The site on this MarR family transcriptional regulator from Marvinbryantia posed a problem of mixed chemistry. Leucine, phenylalanine and proline side chains lay among charged residues, amides and exposed backbone groups, so a binder had to cover nonpolar surface while leaving the polar groups with partners or access to water. All structures and changes in binding described here were predicted by computation, not measured.

Target sequence: MKVKLAYYISELRRDFVKECSRKLQEDDLTPGLLYPVLYIGRHPGCSPKELTEALHMDWGLSQRTLDRLVASHLISREKNPLDRRRFSLNLTKEGLQVFQKSHDIIVSWNEEKLALLTPQEQTCLESALKKMLGNGTV

Starting binder, a helical minibinder of 67 residues: MSSVSSSEEEELVAKLKRAAARFEENPTAKRAKRALNAVLKFPDSLFQRAYRYLASNEAIYDYFFNQ

This is the structural model for those sequences.
């Protein structure tokens, strides 16, 4: 098969972003807020630097994103009492509800796409993607 | 500041532990939601502790980040 890998990835990403935009419209949230909210939920108490590096974000964009999440009351950003040079990021209760919705959007989109595949194709796809990303462990 | 009594805190903790255990037995979306809702029942002063307990659970972690 001629290599169209980057094209397929780009088209699937565009489809995912469109679905996120549609489902997040009522919350006045953008798809760009999904991964920061998910990361903070995964890593309670993480710093803005840790989040920025983990998500491979531009620092300026990262800070504006965090400012928006604080202004929307979805996260708290407080100085770390043990290291005053650092801020700690945590979900609020409202942020945890957005975390649940963000997860549900991802799961729903995954299920919709994978439903087009046989169980064997799904297994092969996951294995192939892990190999391409360097995550092919046991 | 309005806080829960020791008895009320113990009940909230017990409900959270039961919801997490039920999710571990059968990881479904409904049980995941019940576990998160159990955390939401904690007063603001205890919410972060309750959430960190849940977030450290390997089955919960795998469900929300590896599925």
């Amino acid at each position: 098969m001629k290599v169209k890998l980057a094209y397929y990835i780009s088209e699937l990403r565009r489809d995912f972003v469109k679905e996120c935009s549609r489902k997040l419209q009522e919350d006045d949230l953008t798809p760009g807020l999904l991964y920061p909210v998910l990361y903070i939920g995964r890593h309670p108490g993480c710093s803005p630097k840790e989040l920025t590096e983990a998500l491979h974000m531009d620092w300026g964009l990262s800070q504006r994103t965090l400012d928006r999440l604080v202004a929307s009351h979805l996260i708290s950003r407080e100085k770390n009492p043990l290291d005053r040079r650092r801020f700690s990021l945590n979900l609020t209760k409202e942020g945890l509800q957005v975390f649940q919705k963000s997860h549900d959007i991802i799961v729903s989109w995954n299920e919709e796409k994978l439903a087009l595949l046989t169980p064997q194709e799904q297994t092969c796809l996951e294995s192939a993607l892990k190999k391409m990303l360097g995550n092919g462990t046991v | 500041m309005s806080s829960v009594s020791s008895s009320e805190e113990e009940e909230l903790v017990a409900k959270l532990k039961r919801a997490a255990a039920r999710f571990e037995e059968n990881p479904t979306a409904k049980r995941a939601k019940r576990a998160l809702n159990a955390v939401l029942k904690f007063p603001d002063s205890l919410f972060q502790r309750a959430y960190r307990y849940l977030a450290s659970n390997e089955a919960i972690y795998d469900y929300f980040f590896n599925q």

The binder's helix 2 lay along the target helix carrying K93, L96 and Q100. Its helix 3 reached target G41, P44, N90 and L91, and its helix 4 met target R42, F99 and H103. Each candidate was made from and compared with the baseline, the best design up to that point.

## Candidate 1: F65N

F65N, in the binder's helix 4, was predicted to bind better. The phenylalanine had rested against target G41, R42 and F99, whereas the asparagine touched only R42. Elsewhere, binder A55 came against target P44, and binder R52 lost its hydrogen bond to target N90. A smaller, polar side chain may have suited the charged neighbour and allowed the helices to settle differently. F65N was carried forward.

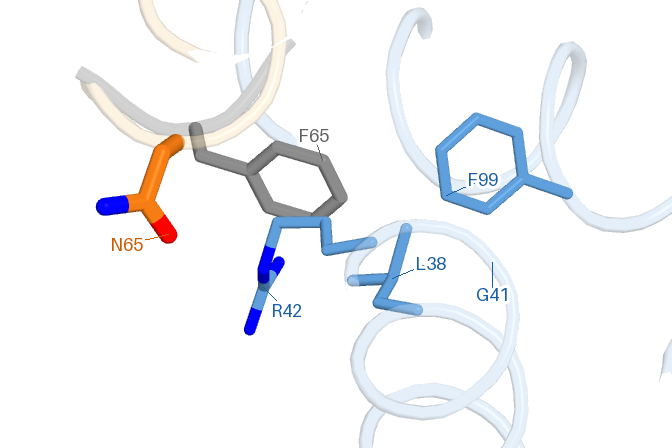
F65N, with the old side chain in gray, the new one in orange, and target L38, G41, R42 and F99 in blue. Only one of the repeated predictions is pictured each time, with dashes for its possible hydrogen bonds; some don't hold up in repeat predictions, and the text doesn't count them.

## Candidate 2: D44E

D44E left predicted binding about the same. In the loop between the binder's helices 2 and 3, the aspartate had formed a salt bridge with target K93. The longer glutamate kept the charge but merely lay against the lysine, which suggested that the bridge contributed little. The baseline kept D44.

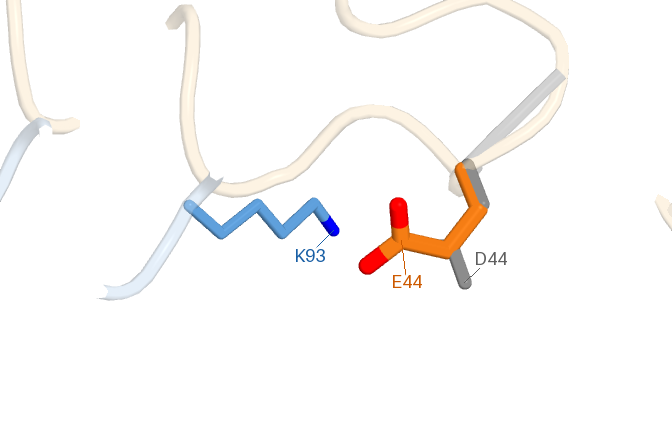
D44E beside target K93.

## Candidate 3: N65H

With N65H, the design was predicted to bind about as well as the baseline. Histidine contacted target R42 from helix 4, as asparagine had, and binder R52 regained its hydrogen bond to target N90. Either polar side chain appeared acceptable next to the arginine, and N65 stayed.

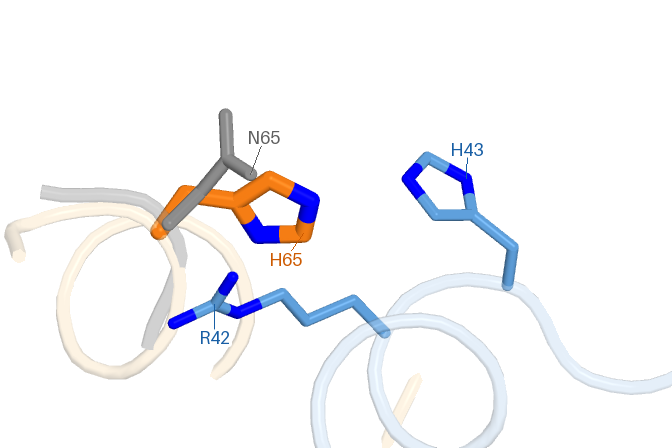
N65H with target R42 and H43.

## Candidate 4: L36W

The helix 2 change L36W was predicted to bind worse. Leucine had sat against target L96 and Q100, and tryptophan extended that contact to F99. Binder Y51 moved its hydrogen bond from the backbone of target G41 to that of I40, and exchanged contact with target L96 for L91. Binder L40 lost its backbone hydrogen bond to target K93, although binder R52 gained a hydrogen bond to target N90. The bulky indole probably won its extra reach by disturbing its neighbours' fit, and the change was dropped.

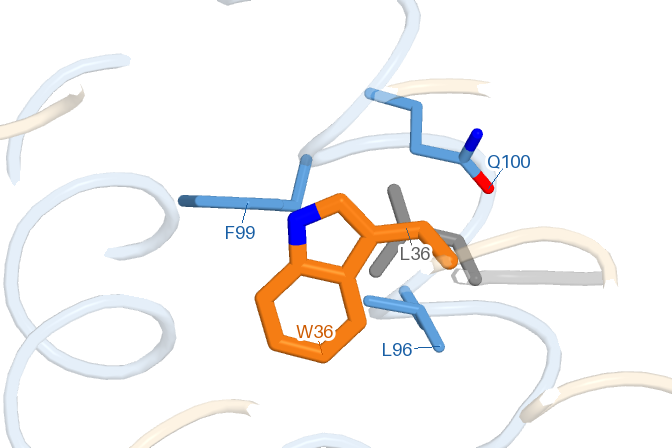
L36W with target L96, F99 and Q100.

## Candidate 5: F64H

Predicted binding was far worse with F64H. The phenylalanine in helix 4 had lain against both F99 and H103 of the target, but histidine retained only F99. Binder V39 also parted from target L96. A smaller, more polar ring was apparently a poor substitute for phenyl between these aromatic residues, so F64 remained.

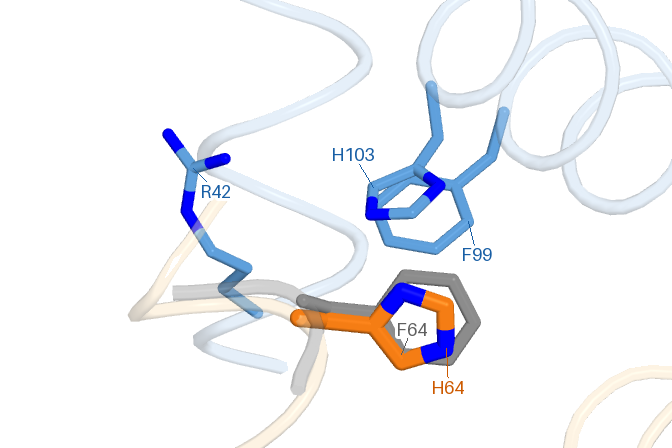
F64H with target R42, F99 and H103.

## Candidate 6: L36V

L36V gave a design that was predicted to bind better. Valine kept the leucine's contact with target L96 and gave up Q100, which binder F64 now reached. Binder Y51 gained contact with target L91, and binder R52 hydrogen-bonded to target N90. Together with the tryptophan result, this suggested that less bulk on helix 2 let the rest of the binder seat more closely. The baseline became L36V+F65N.

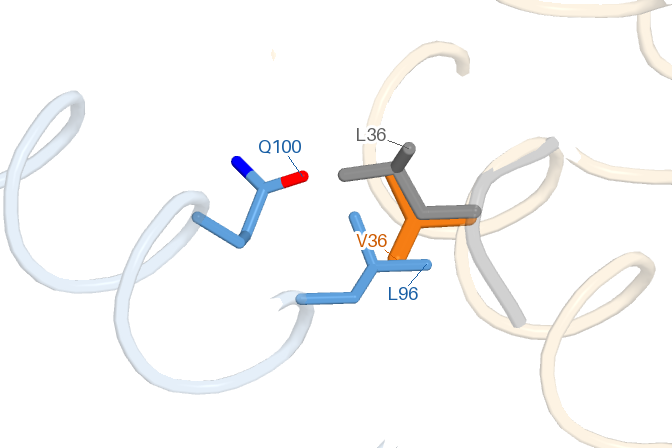
L36V facing target L96 and Q100.

## Candidate 7: P43K

P43K made no appreciable difference to predicted binding. The proline, in the loop after the binder's helix 2, had only grazed target K93, and the lysine did likewise. Binder V36 picked up contact with target Q100. Neither rigidity nor charge seemed to matter much at this peripheral position, and the change was not kept.

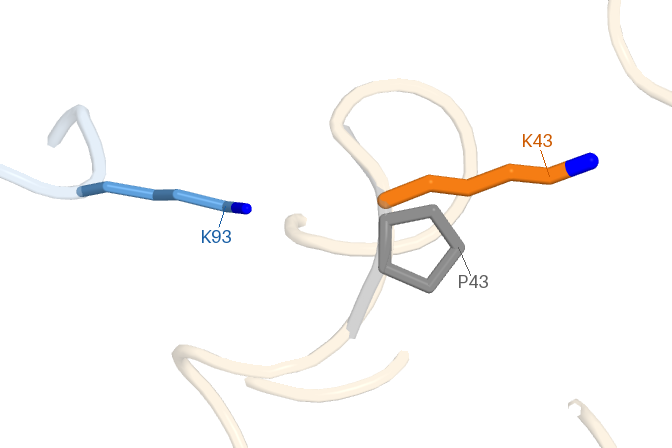
P43K near target K93.

## Candidate 8: K33Y

The candidate carrying K33Y was predicted to bind much like the baseline. From helix 2, the lysine had contacted target Q100 and formed a salt bridge with target D104. Tyrosine lay against both and hydrogen-bonded to D104, while binder V36 also reached Q100. A neutral hydrogen-bond donor could apparently stand in for the charged one. The baseline retained K33.

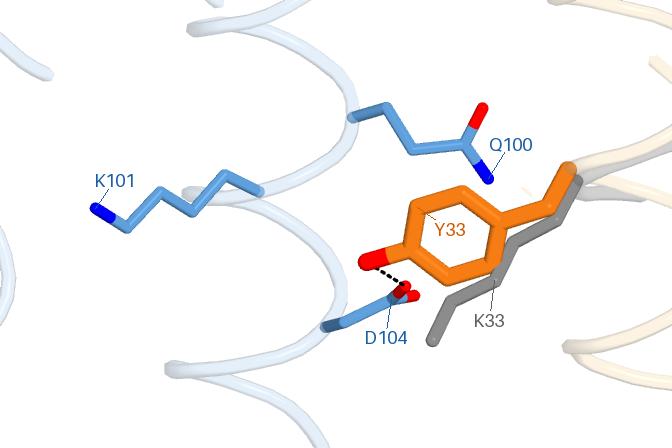
K33Y with target Q100, K101 and D104.

## Candidate 9: K33M

K33M was predicted to bind far worse. Methionine touched target Q100 and H103 but had no donor to replace the lysine's bridge to D104. Binder V36 gained target Q100, yet binder F64 lost it, binder Y51 left target L91, and the backbone hydrogen bond between binder L40 and target K93 disappeared. Since tyrosine had been tolerated, the likely cause was the absence of a polar partner for D104, more than the loss of charge. The change was discarded.

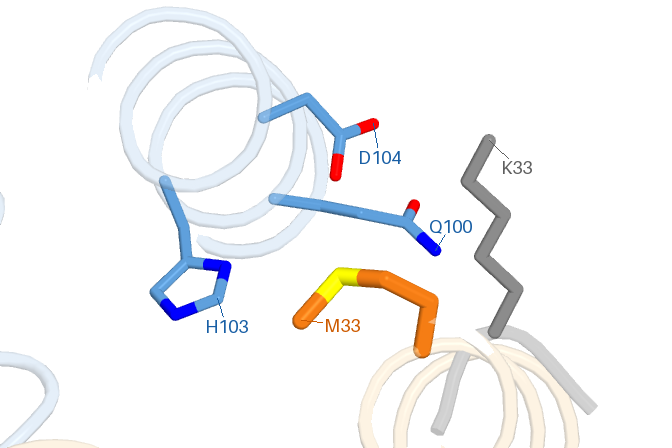
K33M with target Q100, H103 and D104.

## Candidate 10: Y51D

Y51D, in helix 3, made predicted binding far worse. The tyrosine had spread across target G41, P44, L91 and L96 and hydrogen-bonded to the G41 backbone, whereas aspartate scarcely reached the surface. The hydrogen bonds from binder L40 to target K93 and from binder Q48 to target L91 also went, as did binder F64's contact with target Q100. New contacts of binder V36 with target Q100 and binder Y61 with target R42 did not compensate. A short, charged side chain probably left this largely nonpolar patch unfilled, and the change was rejected.

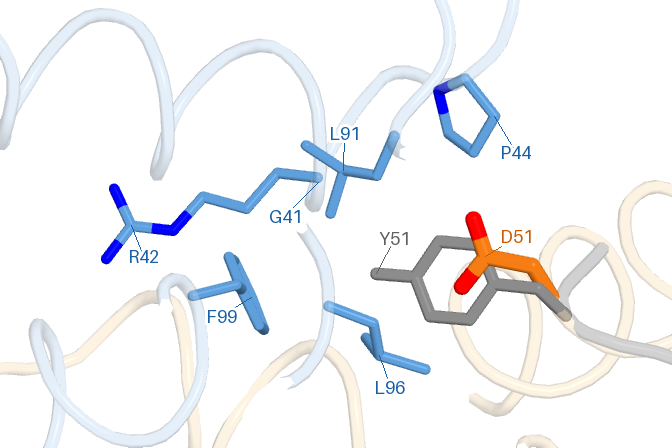
Y51D with target G41, R42, P44, L91, L96 and F99.

## Candidate 11: Q48S

With Q48S, the binder was predicted to bind worse. The glutamine had stretched from helix 3 to a target strand, resting on N90 and hydrogen-bonding to the backbone of L91. Serine made no lasting contact, and binder R52 lost its hydrogen bond to target N90. Although polar, serine was presumably too short to span the gap. Q48 was retained.

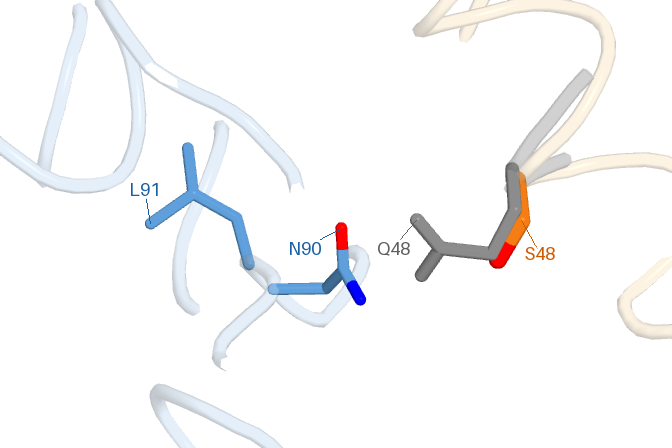
Q48S beside target N90 and L91.

## Candidate 12: F64P

The prediction for F64P was far worse binding. In this baseline, the phenylalanine touched target F99, Q100 and H103 and made a backbone hydrogen bond to target R42. Proline held none of these. Binder Y61 instead came against target G41, R42 and F99, and binder Y51 lost target L91. Proline lacks both an aromatic ring and a backbone NH, so it may have distorted helix 4 as well as vacating the site. It was not carried forward.

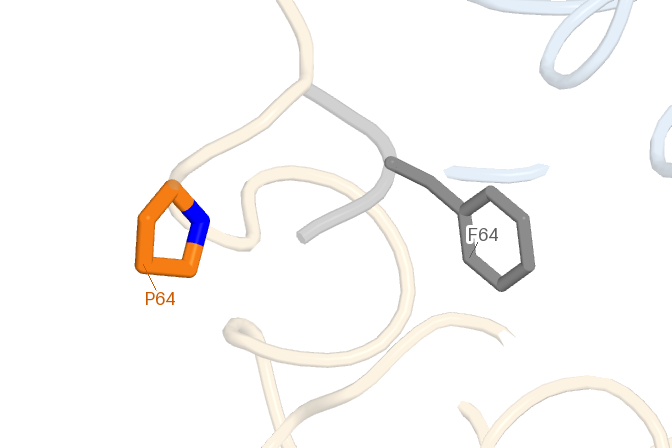
F64P, with the old binder laid onto the new pose and no target residue near enough to be drawn.

## Candidate 13: D44N

Predicted binding was essentially unchanged by D44N. Removing the charge from this loop residue ended its salt bridge with target K93 and left only a glancing contact. As with glutamate, the loss seemed to cost little, perhaps because water competes well for an exposed ion pair. The baseline stayed as it was.

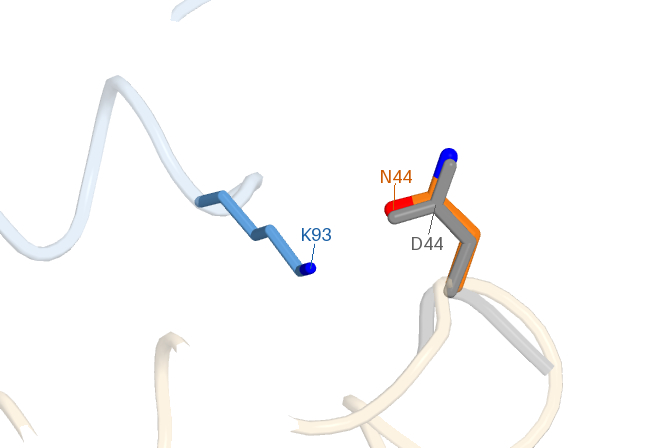
D44N beside target K93.

## Candidate 14: F64L

F64L was predicted to bind far worse than the baseline. Leucine preserved the backbone hydrogen bond to target R42 and the contact with F99, but fell short of Q100 and H103. Binder L40 lost its backbone hydrogen bond to target K93, and binder Y51 lost target L91. Hydrophobicity alone seemed insufficient: every replacement for F64 had lost H103, pointing to a need for the phenyl ring's broad, flat face. F64 was kept.

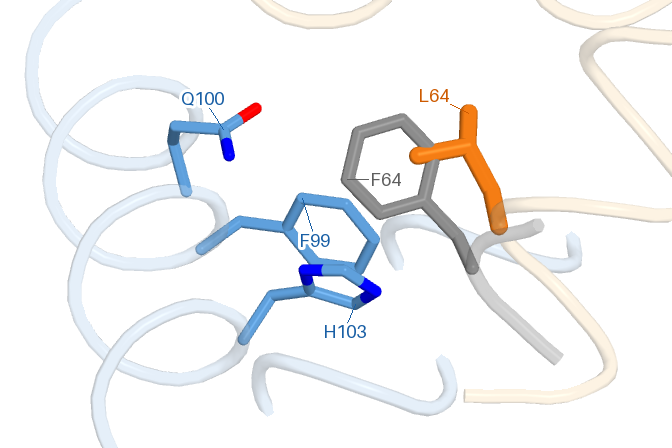
F64L with target F99, Q100 and H103.

## Candidate 15: A55G

A55G led to worse predicted binding. The alanine's methyl group, on helix 3, had rested on target P44, and glycine offered no stable contact in its place. Binder Y51 also drew away from target L91. The loss of a small nonpolar contact, glycine's tendency to loosen a helix, or both could have been responsible. The baseline kept A55.

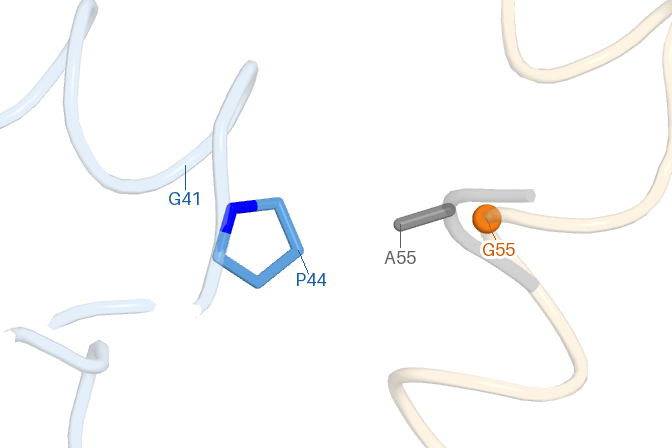
A55G near target G41 and P44.

## Candidate 16: Y51W

With Y51W, the design was predicted to bind better. Tryptophan maintained the tyrosine's hydrogen bond to the target G41 backbone and its contacts with G41, P44 and L96, while trading L91 for F99. At target R42, binder Y61 gained a contact and binder N65 a hydrogen bond, as binder F64 lost its backbone hydrogen bond. The indole probably covered the nonpolar patch more fully while still supplying a donor, though the rearrangement around R42 may also have helped. Y51W was carried forward.

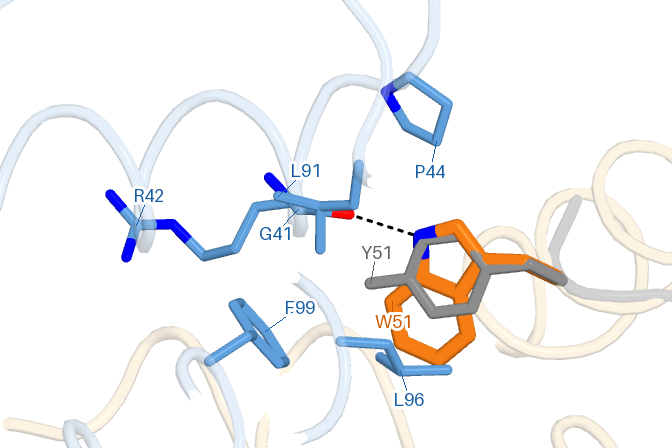
Y51W with target G41, R42, P44, L91, L96 and F99.

## The resulting design and the site's preferences

The best design overall was L36V+Y51W+F65N. It was predicted to bind far better than the starting binder, and its interface was modelled with confidence.

Final sequence: MSSVSSSEEEELVAKLKRAAARFEENPTAKRAKRAVNAVLKFPDSLFQRAWRYLASNEAIYDYFNNQ

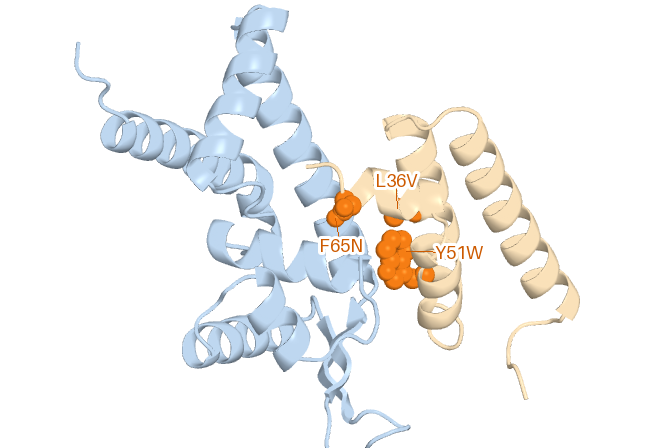
The final complex, with the target in pale blue, the binder in pale orange, and the side chains changed by L36V+Y51W+F65N as orange spheres.

The predictions favored an interface carried by aromatic residues at binder positions 51 and 64. Position 51 called for a large ring that covered target P44 and L96 and hydrogen-bonded to the G41 backbone, with tryptophan ahead of tyrosine. Position 64 did best with phenylalanine against target F99 and H103. Binder V39, L40 and F47 also surrounded target L96, but were never varied.

Around these anchors, the predictions favored a compact valine at binder position 36, alanine over glycine at 55, a polar residue at 65, and glutamine's reach to the target backbone at 48. Position 33 appeared to need a donor for target D104, although K33 was not among the final model's contacts, leaving its role there uncertain. Loop positions 43 and 44 tolerated the changes tried. The changes to avoid, by these predictions, were added bulk at 36, methionine at 33, a short acid at 51, shortened side chains at 48 or 55, and histidine, leucine or proline at 64.